User: The target is 7,8-dihydroneopterin aldolase from Bradymonadales.

Target sequence: MMFIFVEKLEFIGSHGFYEVERREGRRFQVDLKVHLGELLAVRDDKLEHTLDYRSLAEIIVAVGTGESYKLVERMGDEILTRVFDQHSAVLSADLTIRKFATEVPGDPECVGIQMQRKRPTI

Starting minibinder: GLRGMTDRQLVDVLFELLRQIHQFISKGAITKEEFNAINAESIRQVKSRRATKAEKVAVLESLQALIAELRAKARRIARARGLSPDQ

Backbone model:
Amino acid sequence: MMFIFVEKLEFIGSHGFYEVERREGRRFQVDLKVHLGELLAVRDDKLEHTLDYRSLAEIIVAVGTGESYKLVERMGDEILTRVFDQHSAVLSADLTIRKFATEVPGDPECVGIQMQRKRPTI
Amino acid sequence: GLRGMTDRQLVDVLFELLRQIHQFISKGAITKEEFNAINAESIRQVKSRRATKAEKVAVLESLQALIAELRAKARRIARARGLSPDQ
């Protein structure tokens, strides 16, 4: 059982329910962990036989700095959809998206979501 | 000043400056594509393990200068559109 991950990947993105959040931009931080079955690269040291974590980072950045979403869940859905579409070896994924500088009572350091997705078995 | 800050403090300044630059997309002073290039490159430069503090500060100072330039450009665009430059 193998996991590949990217942690604390950060960017300014144009996402938020309120127009001011989309206009001003916000700092986002993303963690992504994907579950792969057993990989041949574990035994033969060949990059083409594994999932390159650079590919995961590229997806996160492309979505995070791309089209504006009102809901962080929609951004998360797009990231996960691309991960599963581009990497057939991915069996499941765990995604965390944090947004900073919020207008939330109590002034939390960040708010965010966690999403888990599994590849359908049938 | 910036030269007296820790690496963590410099990263926090970076993201505040990038957020300020982002605001000029809606004013037409910079395109989203131009912003995304600055966003990606400046994060790489300021978070670099190999960059000196002086190099990181230079990046931040260039972003401050860019903000001043974009503010002036946005004012010119607003006047051309008949809008208040202070809105």
């Amino acid at each position: 059982m193998m996991f590949i991950f990217v942690e604390k990947l950060e960017f300014i993105g144009s996402h938020g329910f309120y127009e001011v959040e989309r206009r001003e931009g916000r700092r986002f931080q993303v963690d992504l962990k994907v579950h792969l079955g057993e990989l041949l690269a574990v035994r033969d040291d060949k990059l083409e036989h594994t999932l390159d974590y650079r590919s995961l980072a590229e997806i996160i950045v492309a979505v995070g700095t791309g089209e504006s979403y009102k809901l962080v869940e929609r951004m998360g859905d797009e990231i996960l959809t691309r991960v599963f579409d581009q990497h057939s070896a991915v069996l499941s994924a765990d995604l965390t998206i944090r947004k900073f500088a919020t207008e939330v009572p109590g002034d939390p350091e960040c708010v965010g979501i966690q999403m888990q997705r599994k590849r359908p078995t049938i | 000043g910036l030269r007296g800050m820790t690496d963590r403090q410099l990263v926090d300044v970076l993201f505040e400056l990038l957020r300020q630059i982002h605001q000029f997309i809606s004013k037409g002073a910079i395109t989203k594509e131009e912003f995304n290039a600055i966003n990606a490159e400046s994060i790489r430069q300021v978070k670099s393990r190999r960059a000196t503090k002086a190099e990181k500060v230079a990046v931040l100072e260039s972003l401050q200068a860019l903000i001043a330039e974009l503010r002036a450009k946005a004012r010119r665009i607003a006047r051309a559109r008949g809008l208040s430059p202070d809105q």

Model: Every structure and binding outcome here comes from computation, not from experiment.

User: Is R19S/F35V in the binder harmful or helpful?

Model: Harmful, the predictions say, so the starting design remains the parent sequence, the best so far. On helix 1, R19 forms a salt bridge with target E24, which serine cannot replace. On helix 2, valine loses the packing of F35 against target I12. Binder H22 also loses its hydrogen bonds to the target backbone. Both smaller side chains probably fall short of the surface.

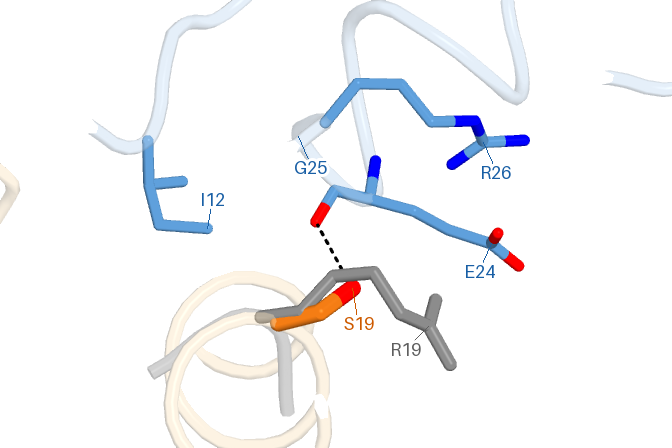
R19S near target I12, E24, G25 and R26, with the old side chain gray, the new one orange and target residues blue. The close-ups each come from a single predicted structure, whose polar contacts are dashed; some don't hold up in repeat predictions, and the text doesn't count them.

User: Does F15H/K32R/I43L lose or gain affinity relative to the parent sequence?

Model: It loses a great deal of predicted affinity, and no reliable pose emerges. F15 on helix 1 lies against target E10, F11, I12 and R27, a patch that may suit the more polar histidine poorly. On helix 2, K32 hydrogen-bonds to the backbone of target G66, and I43 only grazes the target. The three effects cannot be separated.

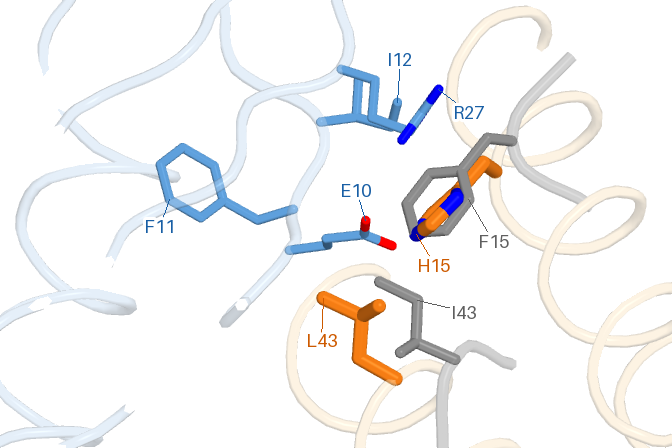
F15H and I43L beside target E10, F11, I12 and R27.

User: What's the binding outcome of F15N/N39H?

Model: A large predicted reduction, again without a dependable pose. Asparagine offers little of the nonpolar surface of F15, while histidine may disrupt the hydrogen bond from N39, on helix 2, to the backbone of target I12.

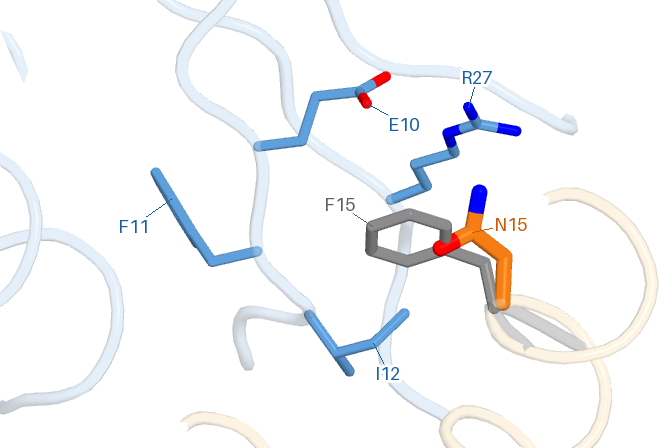
F15N laid onto the parent's pose, with target E10, F11, I12 and R27.

User: How does Q23K/K32D/N36H change affinity for the target?

Model: It probably lowers it sharply, and the model cannot place this mutant with confidence. In the parent, Q23 on helix 1 rests on target E24, while K32 and N36 on helix 2 hydrogen-bond to the backbone of target G66 and T65. Aspartate cannot donate such a bond, but the culprit is unclear.

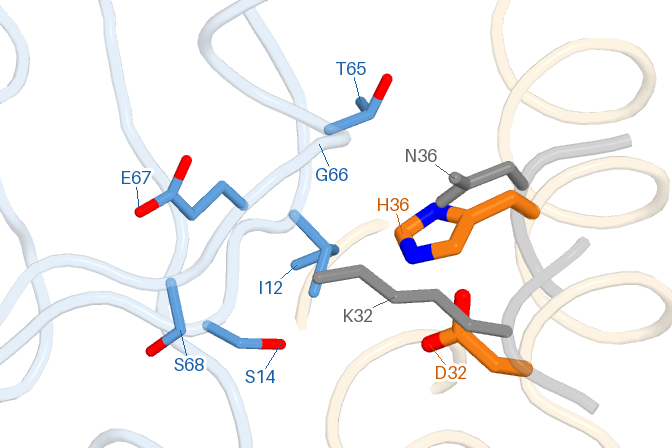
K32D and N36H near target T65, G66 and E67.

User: Does F15E/R19K/Q23M hurt or help?

Model: It hurts badly in the predictions. Binder E15 gains a salt bridge to target R27 but abandons target E10, F11 and I12, and binder D12 loses its own bridge to that arginine. K19 misses target E24 yet stays near the like-charged target R26, while M23 still touches E24. The new ion pair seems a poor trade for the lost contacts.

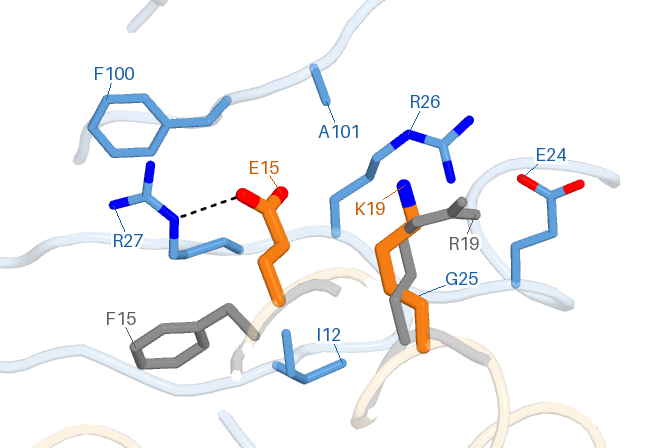
F15E and R19K with target I12, E24, R26 and R27.

User: Tell me whether F15M/N39Q loses or gains affinity.

Model: It gains predicted affinity and becomes the parent sequence. Methionine, nonpolar and flexible, covers the same target residues as F15. The longer glutamine keeps the hydrogen bond to the backbone of target I12 and adds packing on target F11 and I12, though binder L18 eases away from I12. Either substitution, or both, could be responsible.

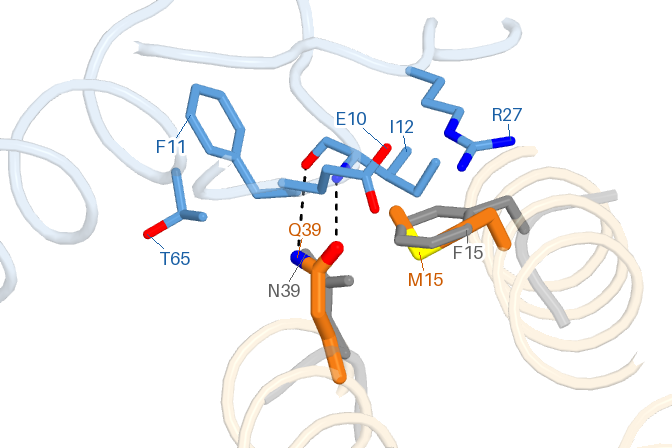
F15M and N39Q around target E10, F11, I12 and R27.

User: What's the outcome of V11L/L18Y/Q39K?

Model: A steep drop in predicted binding, with no trustworthy pose. Binder V11 and L18 on helix 1 only skim the target, so larger residues may crowd it. Lysine also replaces the amide of Q39 with a charge beside the nonpolar target F11 and I12.

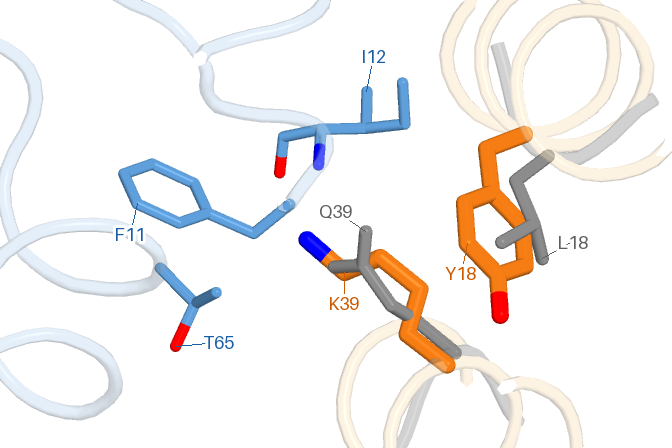
Q39K and L18Y laid onto the parent's pose, near target F11, I12 and T65.

User: How does H22K/N36L affect affinity?

Model: It probably lowers it greatly, and the pose becomes uncertain. H22 on helix 1 sits against target I12, E24 and G25, hydrogen-bonding to target S14 and the backbone of target residues 23 to 25. Lysine likely cannot mimic that ring, and leucine cannot make the hydrogen bond from N36 to target T65.

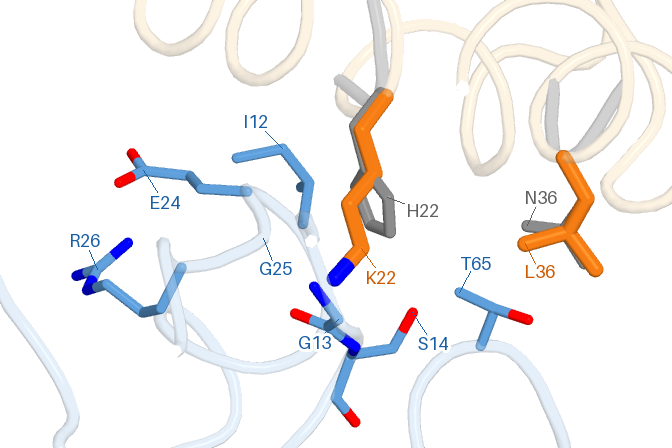
H22K and N36L laid onto the parent's pose, with target I12, S14, E24, G25 and T65.

User: Is H22R harmful or helpful?

Model: Very harmful, going by the predictions. Arginine keeps contact with target I12 and S14 and bonds to the backbone of target R22, but gives up the histidine's contacts with target R23, E24 and G25. Binder S26 also leaves target R23. A long, charged chain seems a poor fit here.

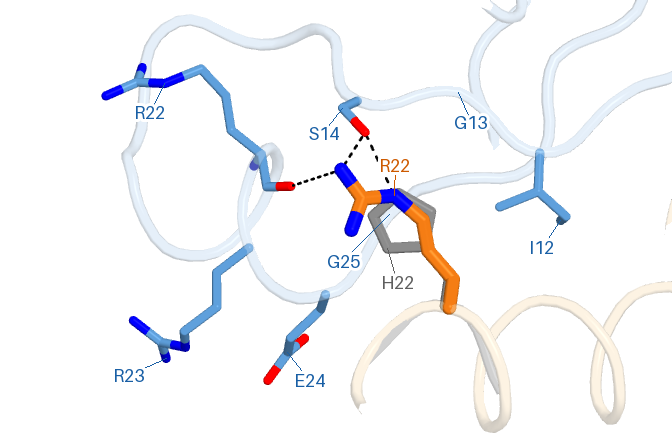
H22R among target I12, S14, R22, E24 and G25.

User: Does I77V lose or gain affinity against the parent sequence?

Model: Neither, as modelled, so the parent stays. Position 77 is on helix 3, where neither side chain makes lasting contact with the target.

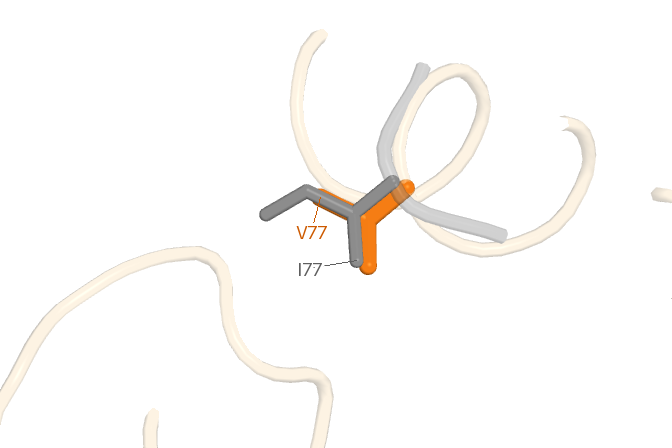
I77V, with no target residue close enough to draw.

User: What does V11I do to binding?

Model: No meaningful shift is predicted, and it is not kept. Valine brushes target E10 and R27, and isoleucine brushes only E10. The salt bridge from binder K47 to target E10 disappears without evident cost.

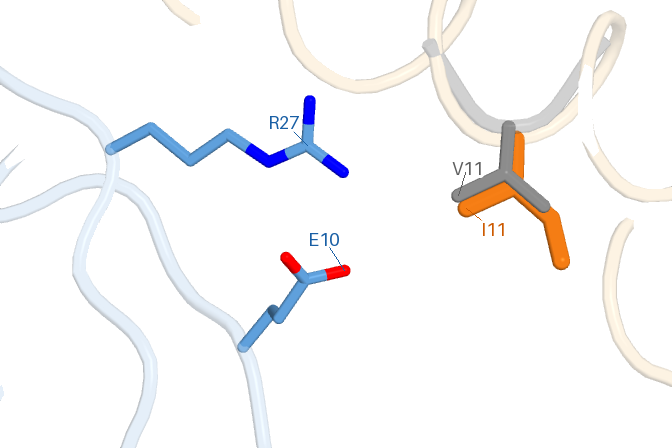
V11I near target E10 and R27.

User: How does K32I change affinity?

Model: It probably leaves it unchanged, and the parent keeps K32. Isoleucine gives up both the hydrogen bond and the packing at target G66, which suggests these contacts contribute little.

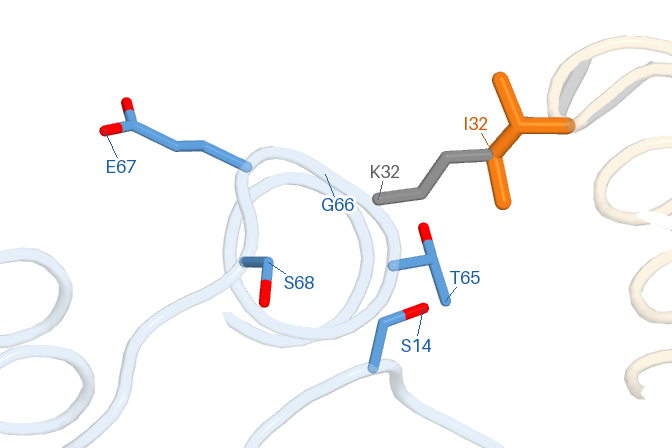
K32I near target T65, G66 and E67.

User: Is K47E a help or a harm?

Model: A serious harm, by prediction. K47 on helix 2 pairs with target E10, whereas glutamate hardly touches target L9 and E10. Binder D12 ends up near E10, and binder R19 and H22 lose contacts with target G25. Since V11I loses the same bridge harmlessly, charge repulsion and a shifted pose are the likelier causes.

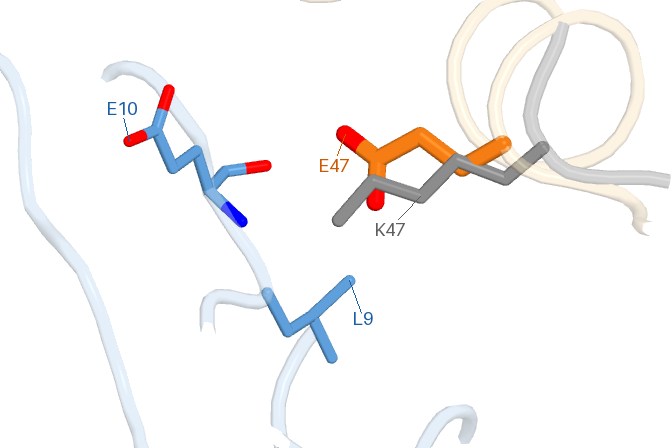
K47E by target L9 and E10, with the old binder laid onto the new pose.

User: Does R8K/H22F/I77V gain or lose affinity?

Model: It gains in the predictions, and all three substitutions enter the parent sequence. Phenylalanine drops the hydrogen bonds of H22 but lies against target I12, S14, E24 and G25, suggesting that a snug ring matters more than polarity. Binder positions 8, on helix 1, and 77 make no stable target contact, and I77V alone is neutral. H22F is thus the likely cause, though it is not isolated.

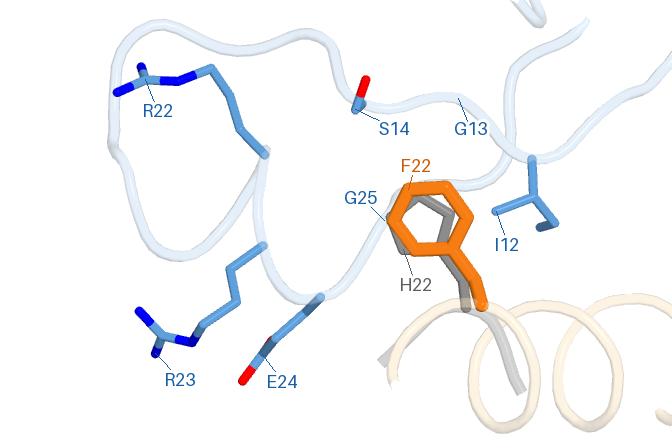
H22F against target I12, S14, E24 and G25.

User: What's the binding outcome of M15E/K32N?

Model: A large predicted reduction, with no credible pose. Asparagine may miss target G66, but K32I suggests that contact is dispensable. Suspicion falls on glutamate, which replaces the nonpolar packing of M15 with a negative charge near target E10.

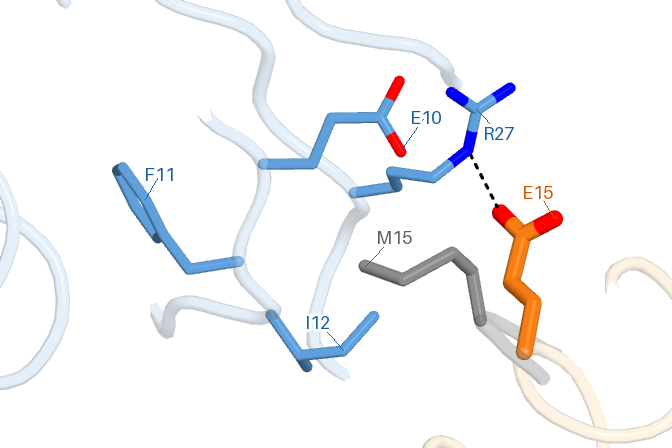
M15E beside target E10, F11, I12 and R27.

User: How does D12E/R19M/Q23E alter affinity?

Model: It probably lowers it. On helix 1, E12 preserves the salt bridge to target R27, and M19 lies on target I12, G25 and R26 without arginine's like charge. However, binder E23 puts a negative charge beside target E24, where glutamine packed. That repulsion may outweigh new contacts from binder F22 and S26 to target R23.

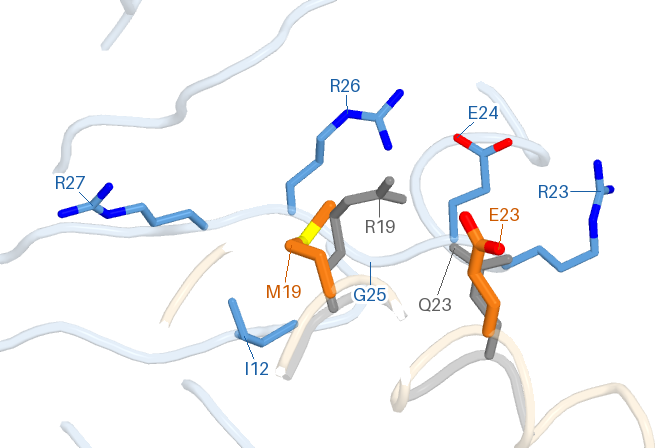
R19M and Q23E near target I12, E24, G25 and R26.

User: Is A40F harmful or helpful?

Model: Helpful, the predictions indicate, and it joins the parent sequence. Alanine on helix 2 makes no consistent target contact, whereas phenylalanine reaches target F11, V61 and T65, plausibly burying a largely nonpolar patch. Binder N36 trades its hydrogen bond to T65 for packing, while binder K32 and K47 gain bonds to the backbone of target T65 and K8, respectively.

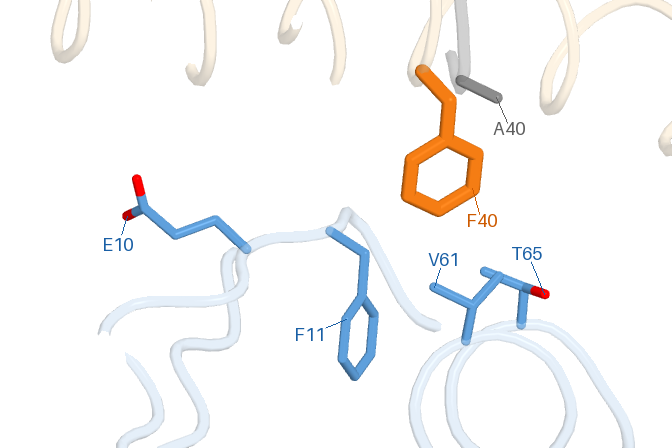
A40F with target F11, V61 and T65.

User: Does M15L/Q23F/K47P lose or gain affinity?

Model: It loses heavily in the predictions. Leucine keeps the contacts of M15, but F23 leaves target E24, and binder R19 loses its bridge to that residue. Proline removes the bonds from K47 to target K8 and E10 and may distort helix 2. Leucine looks the least likely cause.

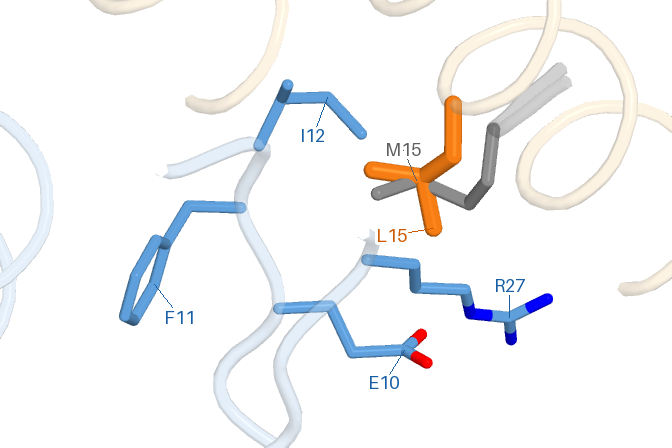
M15L against target E10, F11, I12 and R27.

User: What's the outcome of Q39V?

Model: A predicted reduction, so Q39 stays. Valine loses both the packing on target F11 and the hydrogen bond to the backbone of target I12, probably because it is too short and lacks an amide.

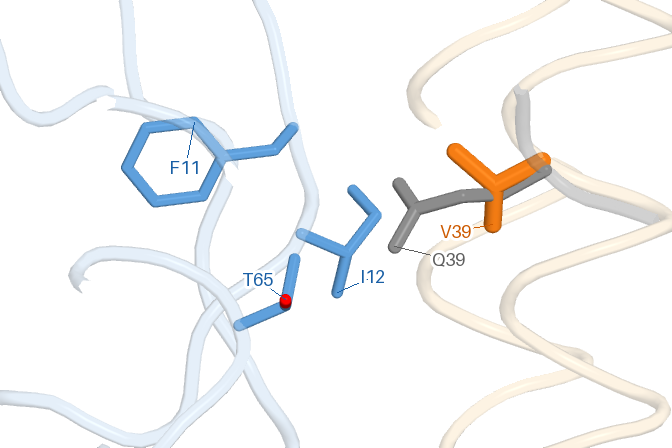
Q39V near target F11, I12 and T65.

User: Which design is best overall, and what does this target want?

Model: The best carries R8K/F15M/H22F/N39Q/A40F/I77V. Its modelled interface is confident, and its predicted binding is far better than the starting design's.

Final sequence: GLRGMTDKQLVDVLMELLRQIFQFISKGAITKEEFNAIQFESIRQVKSRRATKAEKVAVLESLQALIAELRAKARRVARARGLSPDQ

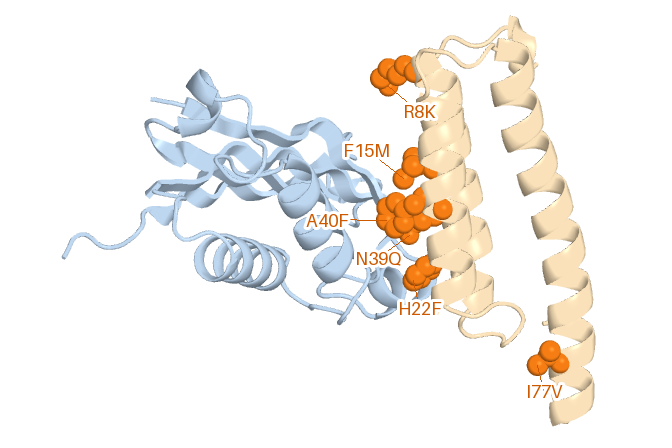
The final complex, with the target pale blue, the binder pale orange and side chains that differ from the start as orange spheres.

The predictions favor covering the target strand around F11 and I12 from binder helices 1 and 2. They prefer a nonpolar side chain such as methionine at binder position 15, a ring at 22, and an amide at 39 that reaches the backbone of target I12. Phenylalanine at 40 extends the interface to target V61 and T65, and binder L18 and F35 add packing on I12.

Around this core, the best design pairs binder D12 with target R27, binder R19 with target E24, and binder K47 with target E10. Binder positions 11, 32 and 77 tolerate the nonpolar substitutions tested singly.

The clearest things to avoid in the binder are arginine at 22, valine at 39 and glutamate at 47. On weaker evidence from combined substitutions, the predictions also disfavor polar or charged residues at 15, lysine at 22, glutamate at 23 and proline at 47.